The target was the dinitrogenase iron-molybdenum cofactor biosynthesis domain-containing protein from Candidatus Lokiarchaeota.

Target sequence: MEMKKMSRMIGVPSDGPDLSDQISEHFGHAHYFLGIKLIDHSYEKVFSIPNEGHSSCMEPVMNMKKREVTDMIVGGIGGRPFMGFNQVGINLHLGVQGKSVDDNVKLLLEGKLKPLNGPSCSGGTAQSHSH

Starting binder sequence: QSFRDFFSPDEQFEFAEQFGEFLLDFLEREGISVDEFRERLERARRENADNLREYLRDLERIIEEFLRRNELSDRARRHVERFLRMIREMRREQ

Modelled complex:
Amino acid sequence: MEMKKMSRMIGVPSDGPDLSDQISEHFGHAHYFLGIKLIDHSYEKVFSIPNEGHSSCMEPVMNMKKREVTDMIVGGIGGRPFMGFNQVGINLHLGVQGKSVDDNVKLLLEGKLKPLNGPSCSGGTAQSHSH
Amino acid sequence: QSFRDFFSPDEQFEFAEQFGEFLLDFLEREGISVDEFRERLERARRENADNLREYLRDLERIIEEFLRRNELSDRARRHVERFLRMIREMRREQ
């Protein structure tokens, strides 16, 4: 029953088309977007799309939605694509840069990647002064 | 931060239109008749060319009526309800 309750499709911005390639350092600089479907406690790559442009961040967000991506693993992401993914209901997870897509998917499934609750940036949320 | 802080009104029109196009394609693949829904979405855009607040109001009504008039699979219903939630959130910012 567990594998039928909510289908999960993981999207990963990547430097290359294969699971052995490294995840992209930032969503906006991805050379490829890979899709990984969870199947019965395992997973497989089900798509690899070259990123042919650096135009609007909305286009890649909708391309992931159209392929029914439910979760993204990203090395970094700016505010505009973060808000786009949030609006279409795609969950974001902070990936480990320097590791492959395959390693990052394993980490996600083990519960070892942090969720992103705002743009990734690391050091500083521009709007927060509550501290 | 809100969606409006990152996207201009023109970009908000475009994002709503792109989600609408996704949904029409998805529903057609599910075998659901979308001709009237498409026409109403397109009319809402034409009739509110420069008025984002009125466009979003019309979209909310159109999507709500579509949900009431059609029996949808769980998967189709979740996508239509996500669209409705997005439109409602954008409307609250107007």

All structures and effects on binding described here were computational predictions, and none was measured.

## Mutant F22V

Phe22, in helix 1 of the binder, lay against Met62, Lys65 and Lys66 on a target helix. The modeled complex suggested that replacing it with valine tightened binding relative to the starting design, and this mutant became the current lead. Valine reached the same target residues, so the contacts alone did not explain the gain. A compact hydrophobic group may have fitted between the methionine and the lysine stems more easily than a ring.

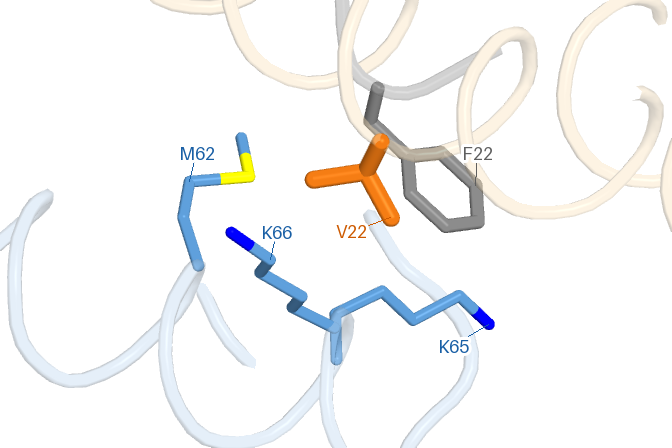
F22V beside target Met62, Lys65 and Lys66, with the old side chain gray, the new one orange and target residues blue. In every panel, a dashed line is a polar contact in that particular model; the discussion ignores those that don't recur across predictions.

## Mutant F19L

Binder Phe19, one turn earlier in helix 1, rested on target Met62, Lys65 and Val88. In the F19L mutant, the predicted interaction was greatly weakened, and the current lead was kept. Leucine retained only Met62. Binder residues Phe15, Val22 and Arg82 also lost their respective contacts with target Gly84, Lys65 and Val88, although binder Met86 picked up Val88. Leucine was probably too small to span the site and support the neighboring packing.

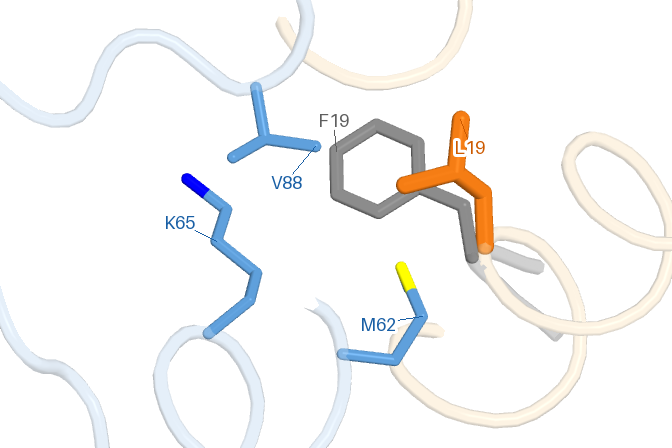
F19L with target Met62, Lys65 and Val88.

## Mutant E11W

Glu11, in binder helix 1, formed a salt bridge with target Arg80. With tryptophan in its place, predicted affinity fell far below that of the current lead, and the mutation was discarded. The mutant could not be placed reliably on the target, so its contacts were unknown. Losing the negative charge opposite Arg80 was a likely cause, perhaps compounded by the bulky indole ring.

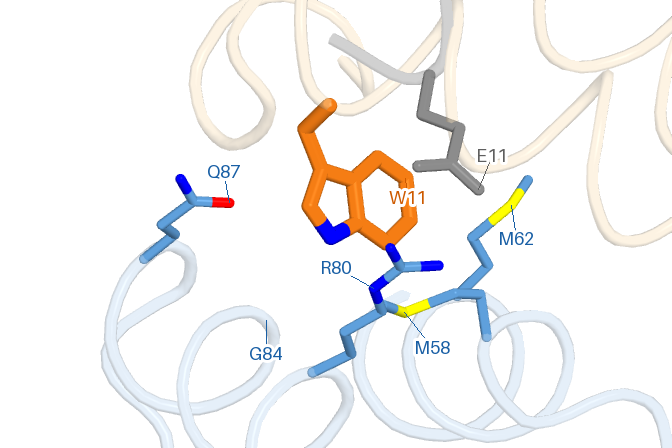
E11W with target Met58, Met62, Arg80, Gly84 and Gln87.

## Mutant F3L

Phe3, in the binder's N-terminal loop, covered target Met83 and Gln87. The computed verdict on F3L was a loss, so the current lead stood. Leucine only grazed those residues, and a new contact between binder Arg78 and target Met3 did not compensate. The broad face of the ring apparently suited this helical surface better than a branched aliphatic chain.

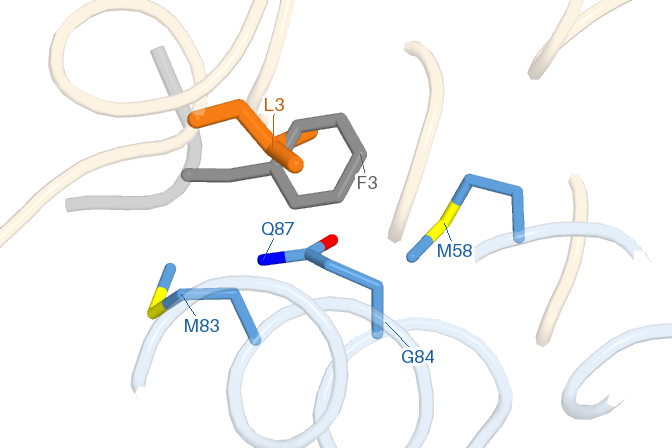
F3L with target Met58, Met83, Gly84 and Gln87.

## Mutant S2I

Ser2, in the same binder loop, made only glancing contact with target Met83. S2I amounted to a large downgrade in predicted binding and was dropped. Isoleucine came no closer to a real contact with Met83, while binder Phe7 lost target Cys57 and binder Arg82 lost target Gly89. These changes hardly explained so large an effect, though a β-branched residue may have disturbed the loop's conformation.

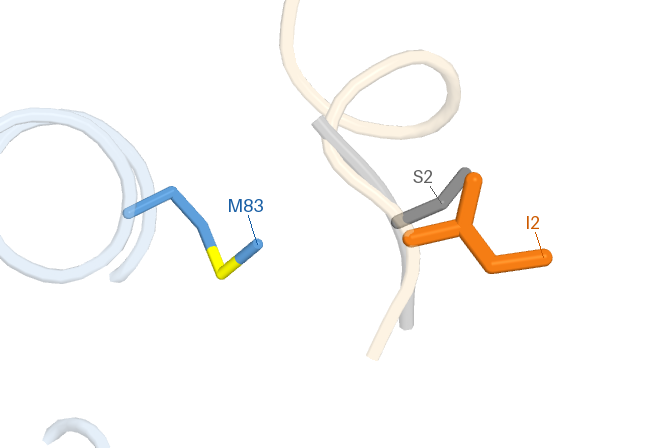
S2I beside target Met83.

## Mutant F3V

Binder Phe3, which lay over target Met83 and Gln87, was next changed to valine. Under this mutation, the modeled interaction was disfavored, and phenylalanine stayed. Valine maintained both contacts, and binder Phe7 additionally reached target Met83, so no missing partner accounted for the loss. Together with F3L, the result suggested that the area or shape of the aromatic ring mattered.

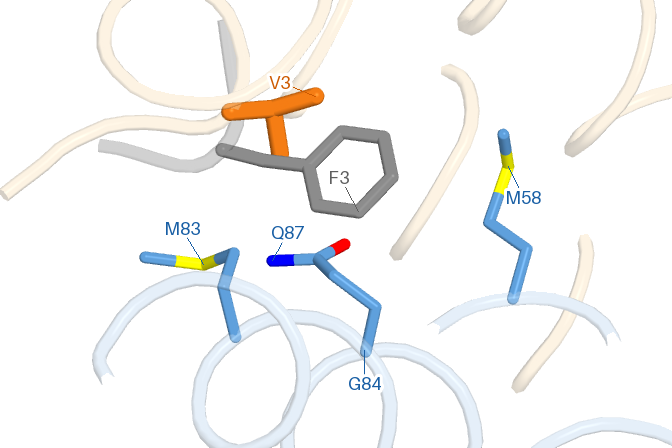
F3V with target Met58, Met83, Gly84 and Gln87.

## Mutant M86Q

Met86, in binder helix 4, leaned against target Gln87. The modeled complex suggested that M86Q loosened binding relative to the current lead, and it was not retained. Glutamine still touched Gln87, but binder Phe3 lost target Met83 and binder Phe15 lost target Gly84. The long polar side chain gained no hydrogen bond to the target, which may have left nothing to offset the disturbed packing.

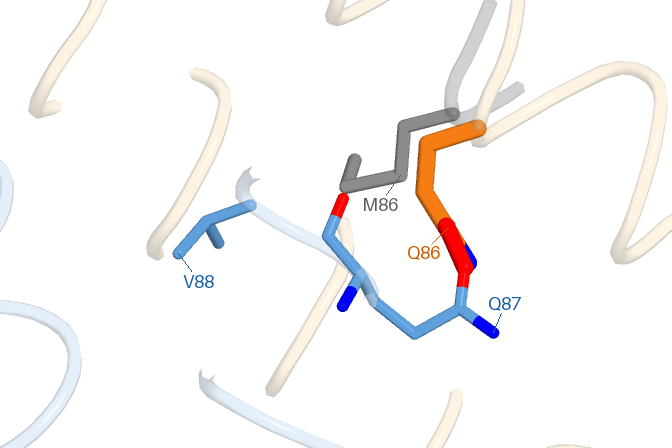
M86Q with target Gln87 and Val88.

## Mutant E11P

Binder Glu11, the salt-bridge partner of target Arg80, was replaced with proline. In this mutant, the predicted interaction was severely weakened, and the current lead was unchanged. No trustworthy bound arrangement emerged. Proline may have strained helix 1, but it shared with the very different tryptophan the lack of a negative charge, which pointed to the salt bridge as the common factor.

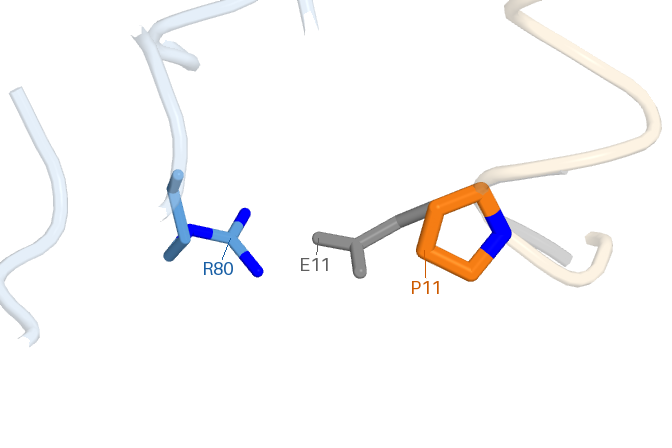
E11P, overlaid on the earlier design's pose, with target Arg80.

## Mutant F15D

Phe15, in binder helix 1, sat among target Met58, Met62, Gly84, Gln87 and Val88. With aspartate there, predicted affinity dropped steeply relative to the current lead, and the mutation was rejected. The model found no dependable way to seat the binder. Aspartate probably both left this largely nonpolar site unfilled and brought a charge where shedding water would be costly.

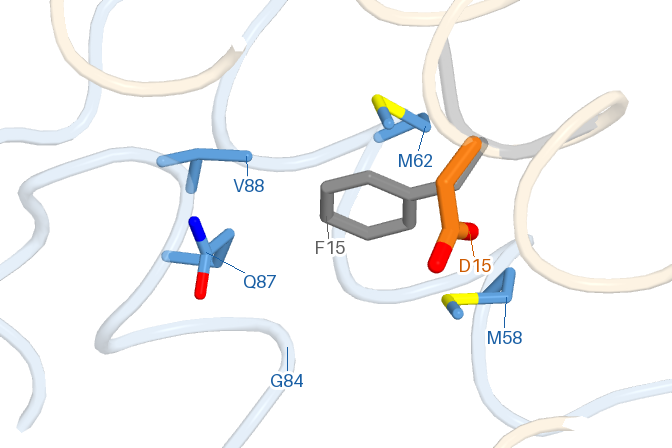
F15D, overlaid on the earlier design's pose, with target Met58, Met62, Gly84, Gln87 and Val88.

## Mutant F7M

Phe7, in the binder's N-terminal loop, contacted target Cys57, Met58 and Arg80. For F7M, the computed verdict was a heavy loss, and the current lead remained. Methionine kept only Met58, and the binder shifted on the target, separating its Phe15 from target Val88 and its Phe19 from target Lys65. The rigid ring seemed to fix the binder's position in a way that a flexible chain could not.

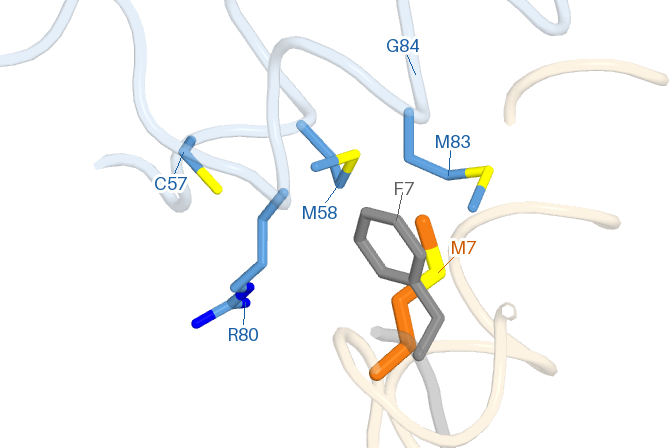
F7M with target Cys57, Met58, Arg80, Met83 and Gly84.

## Mutant F26H

Phe26, farther along binder helix 1, only brushed target Glu68. F26H represented an upgrade in predicted binding and joined F22V in the current lead. Histidine hydrogen-bonded to the backbone of target Lys65 and Lys66 and settled against Glu68. Binder Arg29 also gained a hydrogen bond to the backbone of target Lys66, and binder His79 gained one to target Glu68. Where the target helix ended in a loop, exposed polar groups evidently suited an imidazole better than a phenyl ring.

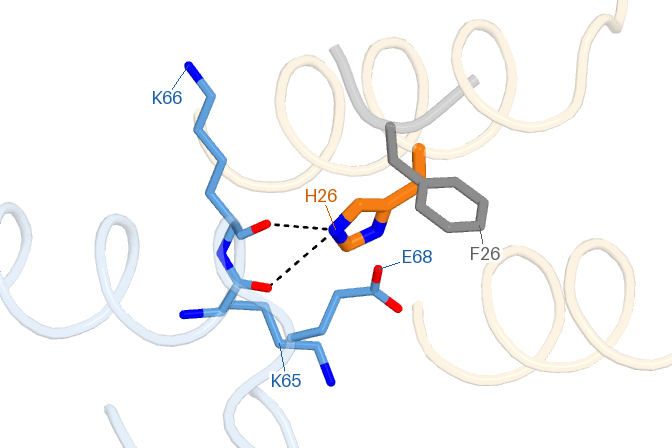
F26H with target Lys65, Lys66 and Glu68.

## Mutant Q18M

Gln18, in binder helix 1, rested against target Met62. Under Q18M, the predicted interaction was essentially unaffected, and glutamine was kept. Methionine touched target Met58 and Glu59 as well as Met62, and binder Arg78 reached target Met6. The added contacts may have been too superficial to contribute much.

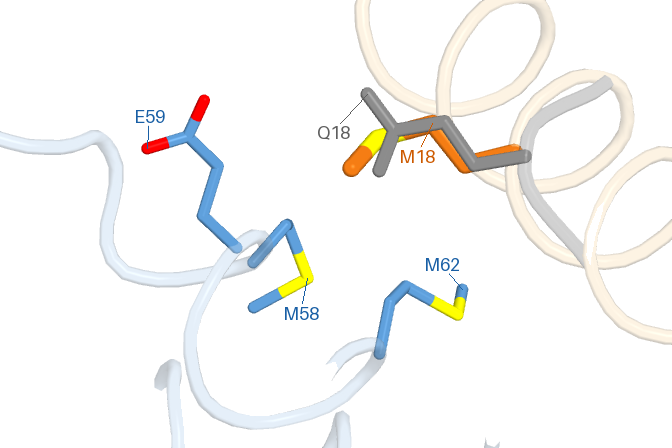
Q18M with target Met58, Glu59 and Met62.

## Mutant Q1Y

Gln1, the binder's first residue, lay at the fringe of target Met83. The modeled complex suggested that Q1Y left binding about the same, so the current lead was retained. Tyrosine lay against target Gly118 and Pro119. Aromatic rings often pair well with proline, but a contact made from a presumably mobile chain end may have been worth little.

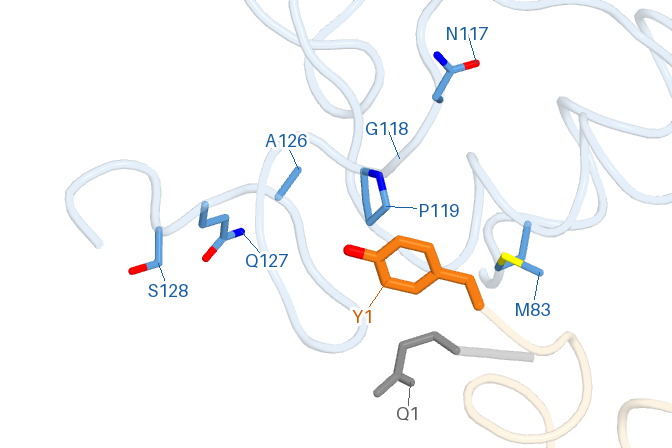
Q1Y with target Met83, Asn117 to Pro119 and Ala126 to Ser128.

## Mutant M86T

Binder Met86, in contact with target Gln87, was this time changed to threonine. In the M86T mutant, the predicted interaction was strengthened, and the mutation entered the current lead. Threonine preserved the contact and added a hydrogen bond to the Gln87 backbone. Binder Arg78 gained target Met6 and binder Phe15 lost target Gly84, but those changes had also accompanied the neutral Q18M and the unfavorable M86Q, respectively. The hydrogen bond was therefore the likelier cause, with a short side chain presenting its hydroxyl in a way glutamine's amide had not matched.

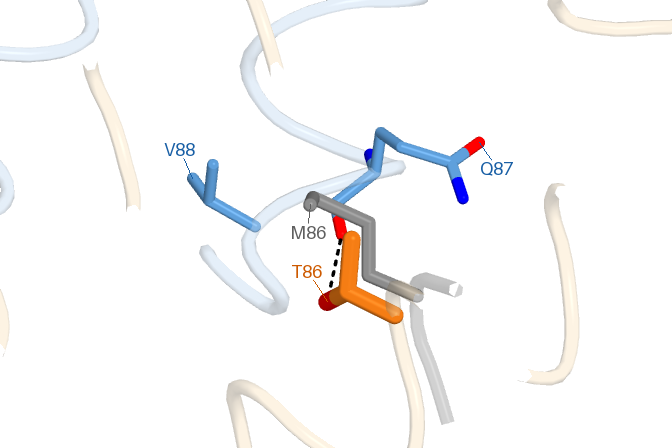
M86T with target Gln87 and Val88.

## Mutant E89Q

Glu89, in binder helix 4, hydrogen-bonded to target Gln87. With glutamine substituted, predicted affinity roughly matched that of the current lead, which was left as it was. The new side chain lost the hydrogen bond and only skimmed Gln87. That bond apparently contributed little, perhaps because water could satisfy both partners about as well.

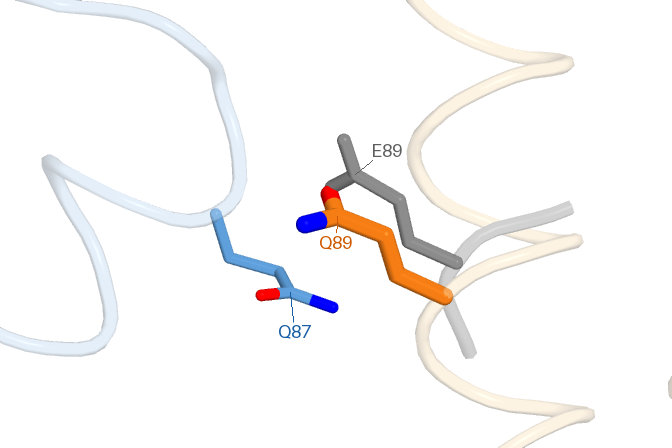
E89Q beside target Gln87.

## Mutant R82L

Arg82, in binder helix 4, stretched across target Val88 and Gly89, with its positive charge near that of target Lys65. The computed verdict on R82L was a loss, and arginine was retained. Leucine removed the like-charge pairing but lost Gly89 and made only faint contact with Lys65 and Val88. The packing of the long arginine side chain seemed to outweigh any repulsion.

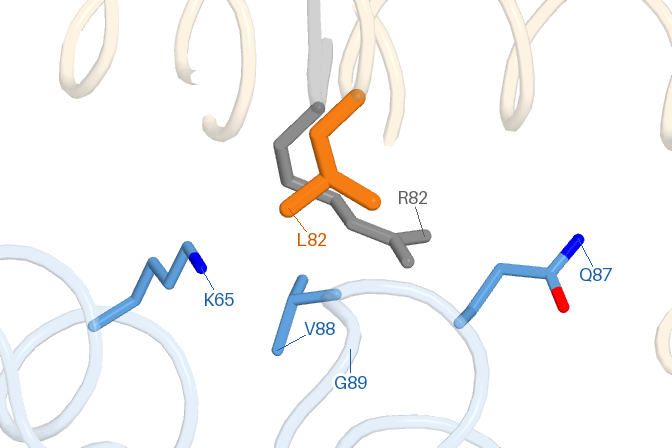
R82L with target Lys65, Gln87, Val88 and Gly89.

## What the predictions favored

The best design carried F22V, F26H and M86T. It was predicted to bind far better than the starting design, and its interface was modeled with confidence.

Final binder sequence: QSFRDFFSPDEQFEFAEQFGEVLLDHLEREGISVDEFRERLERARRENADNLREYLRDLERIIEEFLRRNELSDRARRHVERFLRTIREMRREQ

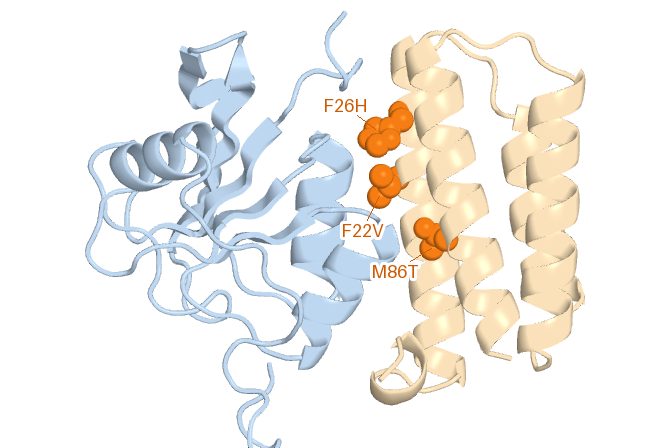
The final complex, with the target pale blue, the binder pale orange and the side chains that differed from the start as orange spheres.

The predictions favored an aromatic core on the binder: Phe3 over target Met83 and Gln87, Phe7 against Cys57, Met58 and Arg80, and Phe15 and Phe19 around Met62 and Val88. Every replacement tried for these rings lowered predicted binding, even the hydrophobic ones. Binder Phe6 also contacted target Gly79, Arg80 and Met83 but was not tested. Beside the core, the predictions favored an acidic residue at binder position 11 to pair with target Arg80, a compact hydrophobic residue at 22, and a long side chain at 82 to cover target Val88 and Gly89.

Around this core, they favored side chains able to hydrogen-bond to the target backbone, namely binder His26 at target Lys65 and Lys66, and binder Thr86 at target Gln87. Binder positions 1, 18 and 89 tolerated the changes tried without benefiting. The changes to avoid, by these predictions, were shrinking the core rings, putting a charge at position 15, removing the charge at 11, replacing Ser2 with a bulky branched residue, and using glutamine at 86 or leucine at 82.